The starting design was a 71-residue helical minibinder, and it had no well-defined position on its target, ribosome-recycling factor. All the structures and outcomes here were computed, not measured at the bench.

Target sequence: MINQEIKNTNIKMKQSFKSFKKSFMKLQTGRASVNILDNIMVIYYDKLVPLKKISHITVENYYTLKISVFDQSSKNNIKKAIVQSNLGLNPIDDKNNILINIPQLTEERRKKFIKIAKLNAENSRISVRNQRKDKKIFIKKLIKNNKINKDEEHFLLKEIQNITNKYIKKIDNFLKKKEKELMKF

Starting binder: MTLKEIAEEIVARYGGEPYSVLYAKAAQGALEYARKELGLKPGTKEEQREAMKALDEIFRHVKKLLRELAQ

This is the structural model for those sequences.
Amino acid sequence: MINQEIKNTNIKMKQSFKSFKKSFMKLQTGRASVNILDNIMVIYYDKLVPLKKISHITVENYYTLKISVFDQSSKNNIKKAIVQSNLGLNPIDDKNNILINIPQLTEERRKKFIKIAKLNAENSRISVRNQRKDKKIFIKKLIKNNKINKDEEHFLLKEIQNITNKYIKKIDNFLKKKEKELMKF
Amino acid sequence: MTLKEIAEEIVARYGGEPYSVLYAKAAQGALEYARKELGLKPGTKEEQREAMKALDEIFRHVKKLLRELAQ
């Protein structure tokens, strides 16, 4: 029970950190890549589906992604999902397709990406801290129900804090690394 | 459960995830809202319409809450 709760916490916080990292890898290429849109989910009828399942994404040219939409009724939902993903992308209608022009990195654009990166890092830190809070509440229920004793509670709370501190540090270090990369020309 | 309460739960559980993940969670909550709170049948045009309205509102609240937490 104790080891499983520690393992589950590490898995959940690791997932938050991986999601944070993934948001950067697509923006760093400076060129159009279909991978930029990998994490976008869209409501399609009664389901939440990946964008890749309801469209065909191709690289039109070095700076442009083309989304060929299979069902035109989903076009507006697709555009909303892209805009709300806060990737700095502006989808434009092109007949039955959606075009995304990847903005070139000017100094102003680079500063905007750093601001977005800082916001995403703070959101990731909040997620990690909220998971700590949720786990502390769960641990209090375990001791109240006599599933664990006081020594086990103390050990588990300490390990949860250690895991939290580990992932906060990982987020901070990764942000610093990416800020340096974005500041270089 | 209100749309605002759904947004509060999403921020509480996923508040540090990228916006694409938060939007996906809001979309999931919107579909559940349409079914459970509005009693709409899955797969109908009415469910999709009401779920998209709910999604827009949930995500507006999510963004507002995230800005408040960042202060």
């Amino acid at each position: 029970m104790i080891n499983q709760e520690i393992k589950n916490t590490n898995i959940k916080m690791k997932q938050s950190f991986k999601s944070f990292k993934k948001s950067f890898m697509k923006l760093q290429t400076g060129r159009a890549s279909v991978n930029i849109l990998d994490n976008i989910m869209v409501i399609y009828y009664d389901k939440l589906v990946p964008l890749k399942k309801i469209s065909h994404i191709t690289v039109e040219n070095y700076y442009t992604l083309k989304i060929s939409v299979f069902d035109q009724s989903s076009k507006n939902n697709i555009k909303k999902a892209i805009v709300q993903s806060n990737l700095g992308l502006n989808p434009i209608d092109d007949k039955n397709n959606i075009l995304i022009n990847i903005p070139q990195l000017t100094e102003e654009r680079r500063k905007k990406f750093i601001k977005i990166a800082k916001l995403n890092a703070e959101n990731s830190r909040i997620s990690v801290r909220n998971q700590r809070k949720d786990k502390k509440i769960f641990i209090k229920k375990l001791i109240k129900n006599n599933k664990i004793n006081k020594d086990e509670e103390h050990f588990l709370l300490k390990e949860i804090q250690n895991i939290t501190n580990k992932y906060i540090k990982k987020i901070d270090n990764f942000l610093k690394k990416k800020e340096k990369e974005l500041m270089k020309f | 459960m209100t749309l605002k309460e759904i947004a509060e739960e999403i921020v509480a559980r996923y508040g540090g995830e990228p916006y694409s993940v938060l939007y996906a969670k809001a979309a999931q909550g919107a579909l559940e809202y349409a079914r459970k709170e509005l009693g709409l049948k899955p797969g109908t045009k009415e469910e999709q319409r009401e779920a998209m309205k709910a999604l827009d509102e949930i995500f507006r609240h999510v963004k507002k809450l995230l800005r408040e937490l960042a202060q």

The first candidate changed A to M at position 34, in the binder's second helix. For this variant, predicted binding improved, and M34 was kept. The binder now settled into place, although M34 made no consistent contact with the target, so any benefit was presumably indirect.

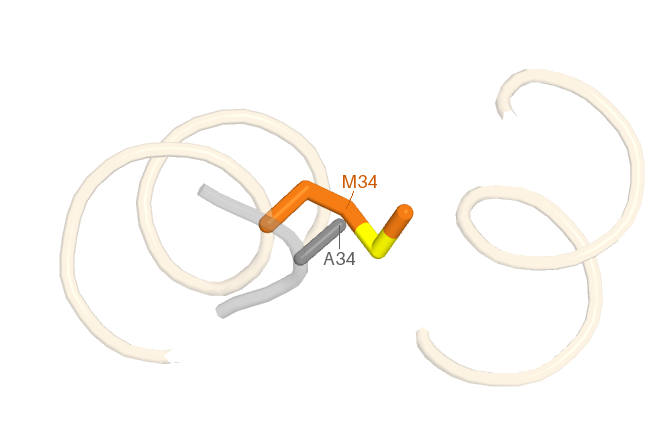
A to M at 34, with no target residue near enough to draw; close-ups show old side chains in gray, new ones in orange and target residues in blue. These views use one predicted model apiece and draw its polar contacts as dashes; the text follows the consensus of the predictions, so the two can differ.

Next came G to V at position 16, a loop site with no lasting target contact. With valine in place, modelled binding stayed about level, and glycine remained. Valine found no partner either, and binder L31 lost touch with target L48.

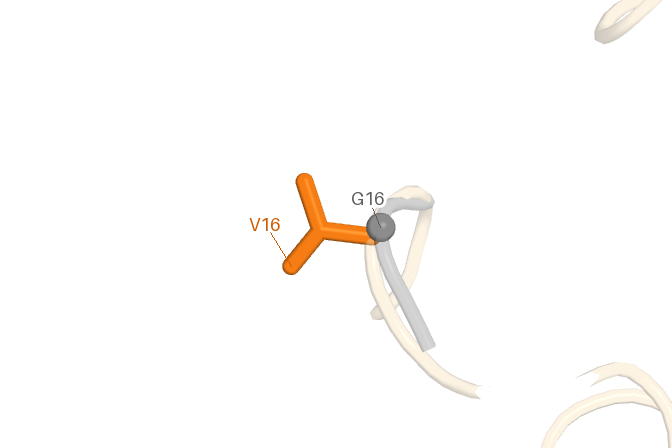
G to V at 16, with no target residue close enough to show.

S to Y at position 20 replaced a second-helix serine that only grazed target N39 and S85. Interaction was predicted to be favoured, and this became the best design so far. The ring rested against both residues, probably filling space that serine left open.

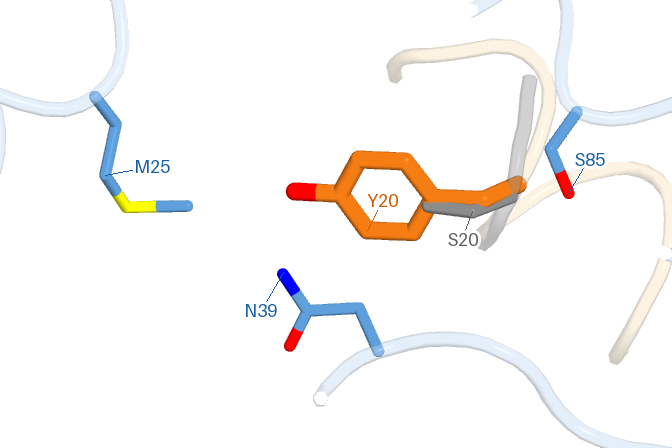
S to Y at 20, beside target M25, N39 and S85.

L to W at position 31 altered a second-helix leucine nestled against target I43, D46, K47 and L48. The result was a far looser predicted binder than the best design so far. It had no reliable placement, suggesting that the indole was too bulky for this spot.

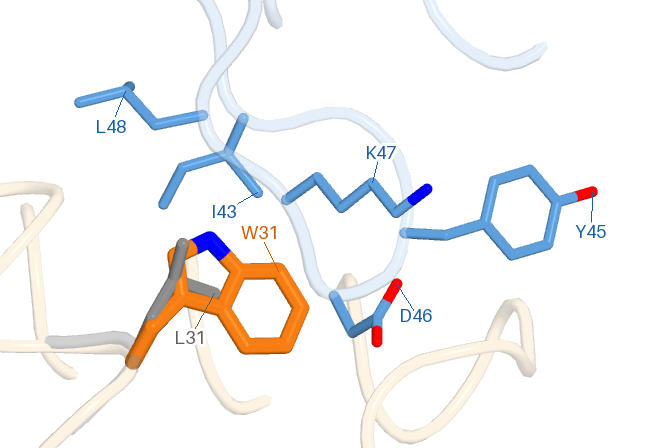
L to W at 31, overlaid on the earlier pose near target I43, D46, K47 and L48.

In the third helix, Q to D at position 48 replaced a glutamine that lay against target Y45 and hydrogen-bonded to its backbone. Computed binding deteriorated. Aspartate touched target Y44 and Y45 and bonded to the backbone of Y45 and D46, but binder P42 left D46 and binder E47 ended up near it. Crowding negative charges together may have outweighed the new bonding.

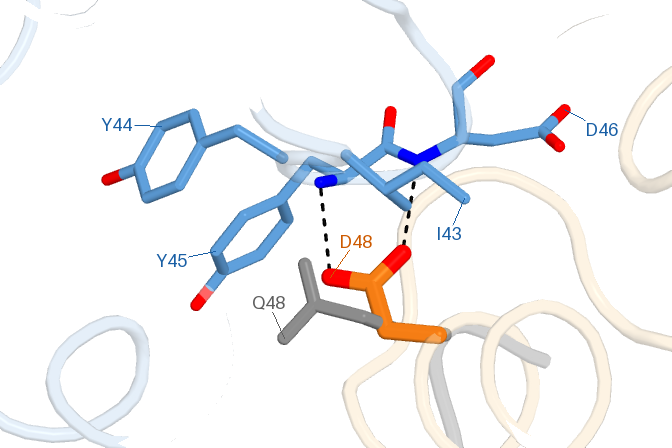
Q to D at 48, with target I43, Y44, Y45 and D46.

K to R at position 45, in the same helix, exchanged a lysine that brushed target Y45 and S73. Predicted binding held roughly level, and lysine stayed. Arginine also skimmed target D71, but such light contacts apparently added little.

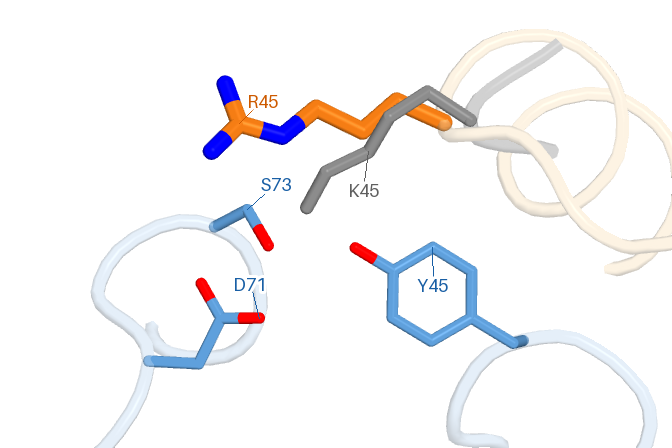
K to R at 45, near target Y45, D71 and S73.

Q to M at position 48 revisited the glutamine bonded to target Y45's backbone. The modelled interaction was favoured, and M48 was carried forward. Methionine gave up the hydrogen bond but lay against target Y44, Y45 and S73. A flexible, nonpolar chain likely suited those aromatic rings.

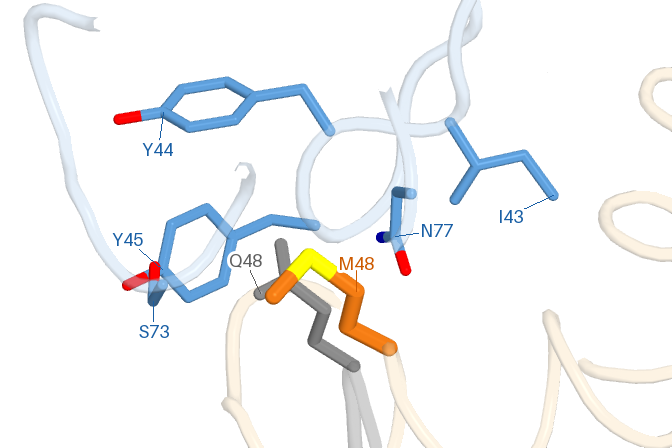
Q to M at 48, with target Y44, Y45 and S73.

The next candidate combined Y to P at position 19, Y to F at 23 and K to P at 45. The old residues leaned on target S85 and N86, A81 and Q84, and Y45, respectively. This was predicted to be a much looser binder, and it lacked a settled pose. Prolines can disrupt helices, but no single substitution could be blamed.

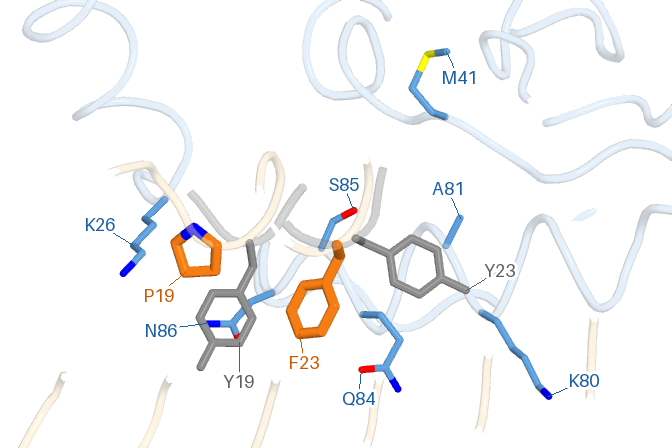
Y to P at 19 and Y to F at 23, overlaid on the earlier pose near target A81, Q84, S85 and N86.

P to L at position 18 changed a loop residue with no regular target contact. Predicted binding deteriorated sharply, and the binder no longer had a clear placement. Contacts did not explain this; proline's rigidity may have helped position the start of the second helix.

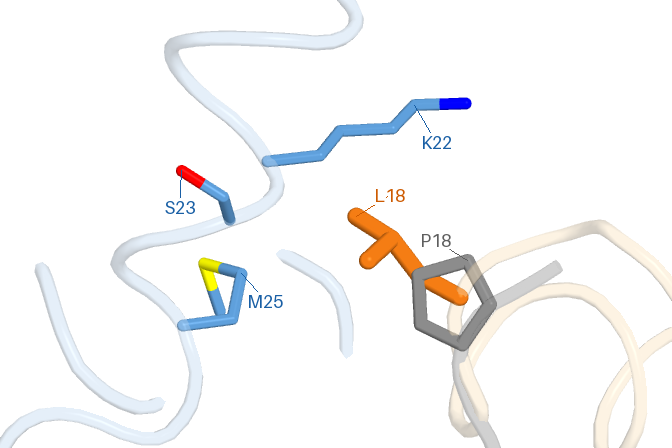
P to L at 18, overlaid on the earlier pose beside target K22, S23 and M25.

Y to W at position 20 came together with E to R at 47 and F to W at 59, both in the third helix. Binder Y20 had rested on target N39 and S85, E47 had no steady partner, and F59 lay against target Q84. With these in place, computed binding rose, and all three were kept.

W20 retained the tyrosine's contacts, R47 formed a salt bridge with target D46, and W59 both leaned on and hydrogen-bonded to target Q84. Binder G43 gained a backbone hydrogen bond to D46, while binder P42 lost contact with D46 and binder K63 lost its bond to Q84. Complementary charge and the indole's hydrogen-bond donor plausibly helped, though neither was tested alone.

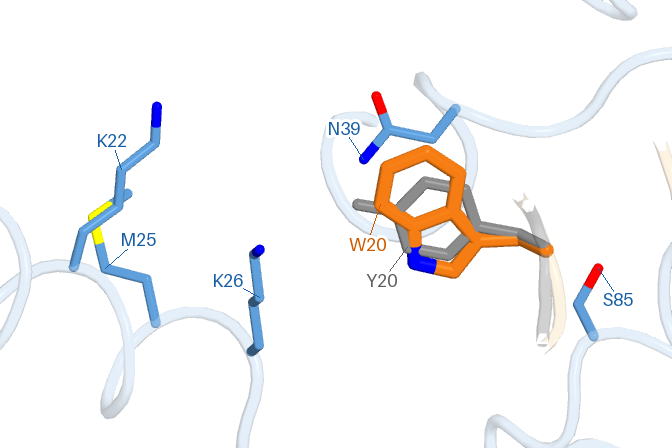
Y to W at 20, with target K22, M25, K26, N39 and S85.

M to N at position 52 replaced a third-helix methionine touching target I43 and N77. Interaction was predicted to be strongly disfavoured. Asparagine hydrogen-bonded to N77 but no longer reached I43, so the nonpolar contact was probably worth more.

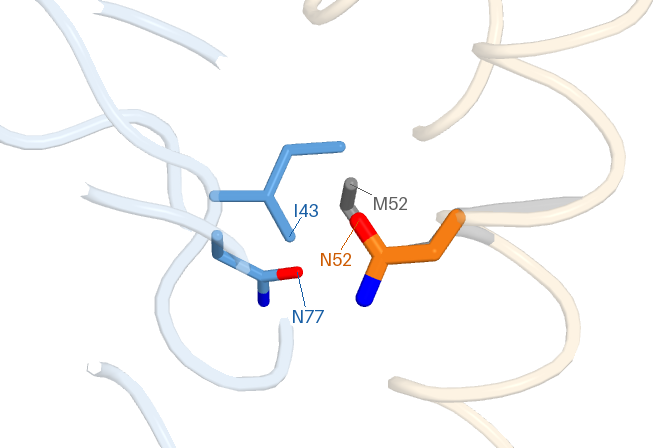
M to N at 52, beside target I43 and N77.

Another candidate joined T to V at position 44, R to F at 47 and L to T at 55. The loop threonine had grazed target Y45, the arginine paired with target D46, and the third-helix leucine sat against target I43. The result was a far looser binder in the prediction.

V44 still grazed Y45, F47 touched D46 without a salt bridge, and T55 scarcely reached I43. Binder R35 gained a bond to D46's backbone, but binder A27, G43 and K45 lost their links to target L48, D46 and Y45, respectively. Losing either the charge pair or the nonpolar cover could have contributed.

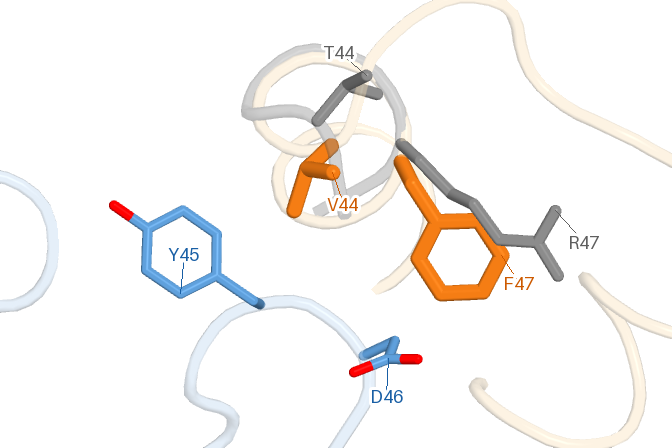
R to F at 47 and T to V at 44, near target Y45 and D46.

L to M at position 31 returned to the leucine amid target I43, D46, K47 and L48. Modelled binding deteriorated greatly. Methionine touched the same residues, so the contacts offered no explanation. Given the tryptophan result too, this site may depend on leucine's particular shape.

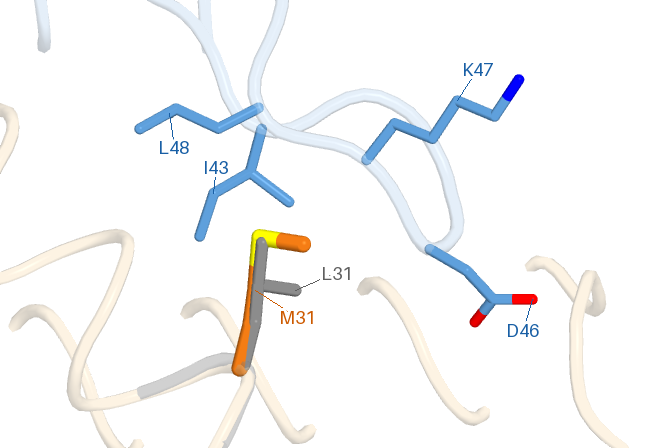
L to M at 31, among target I43, D46, K47 and L48.

M to I at position 48 was combined with D to S at 56 and K to R at 63, all in the third helix. Methionine had spanned target Y44, Y45 and S73, aspartate formed a salt bridge with target K80, and lysine brushed target Q84. Predicted binding fell steeply. I48 kept only Y45, S56 and R63 just grazed K80 and Q84, and binder K45 came away from target Y45 and S73. Shorter reach and the broken salt bridge were both plausible causes.

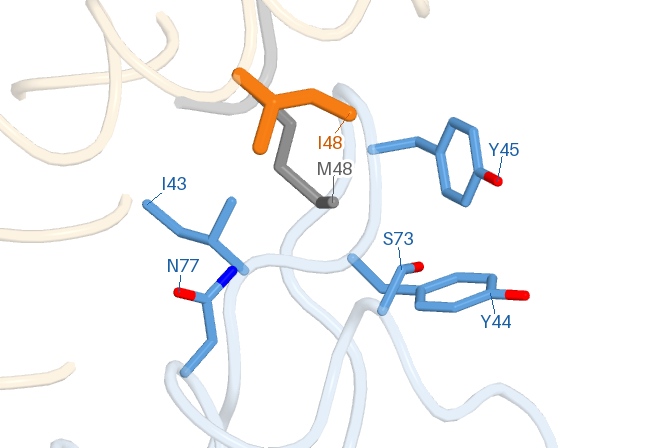
M to I at 48, with target Y44, Y45 and S73.

M to T at position 48 changed that same methionine alone. The computed interaction was heavily disfavoured. Threonine held target Y45 but lost Y44 and S73. Binder P42 regained target D46, while binder G43 and R47 lost their bonds to it and binder K45 left Y45. A short, branched side chain seemed unable to support this region.

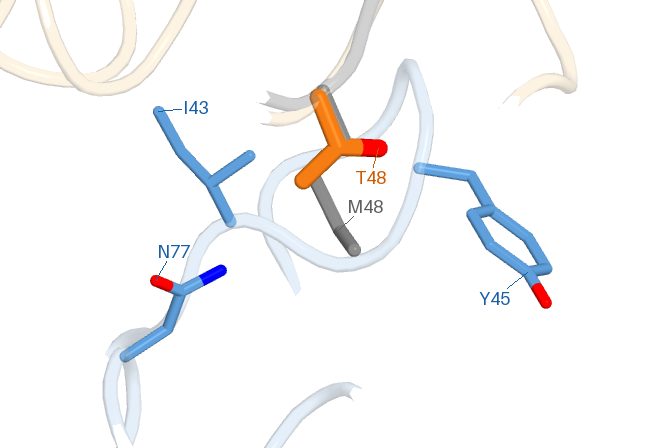
M to T at 48, near target I43, Y45 and N77.

Y to F at position 19 removed the hydroxyl from a ring resting on target S85 and N86. The variant was predicted to bind about as tightly as the best design so far, so tyrosine stayed. Phenylalanine kept both contacts and added target L119, suggesting that the hydroxyl was dispensable.

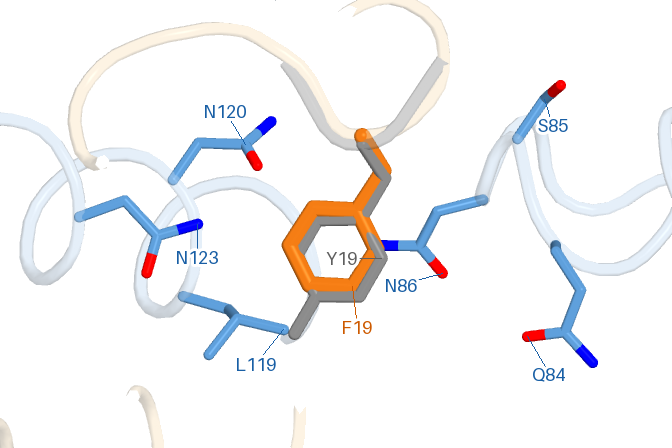
Y to F at 19, with target S85, N86 and L119.

The overall best design carried W20, M34, R47, M48 and W59. It had a well-defined modelled interface and far better predicted binding than the start.

Final binder: MTLKEIAEEIVARYGGEPYWVLYAKAAQGALEYMRKELGLKPGTKERMREAMKALDEIWRHVKKLLRELAQ

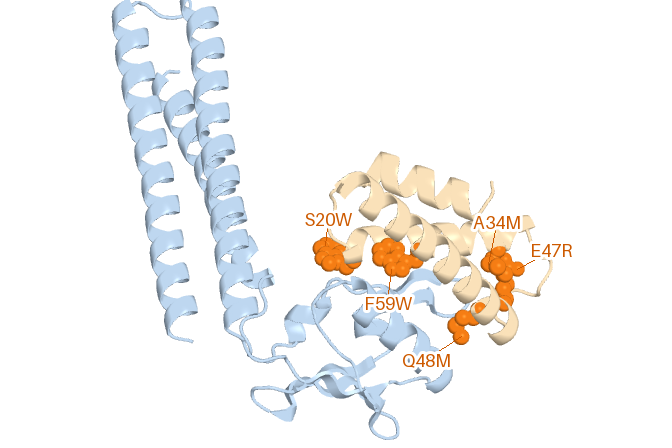
The whole final complex, with the target pale blue, the binder pale orange and side chains that differ from the start as orange spheres.

For this target, the predictions favoured nonpolar cover over the stretch from its I43 to L48. On the binder, that meant leucine at 31 and long, unbranched methionines at 48 and 52, with A27 and L55 alongside. They also favoured aromatic binder residues at 19, 20, 23 and 59 along the target's A81 to N86 patch, and binder R47 and D56 opposite target D46 and K80, although only the rings at 19 and 20 were probed singly. Away from the interface, binder M34 and P18 were preferred. The predictions argued against tryptophan or methionine at 31, short polar or acidic residues at 48, asparagine at 52 and, more tentatively, prolines in the contacting helices.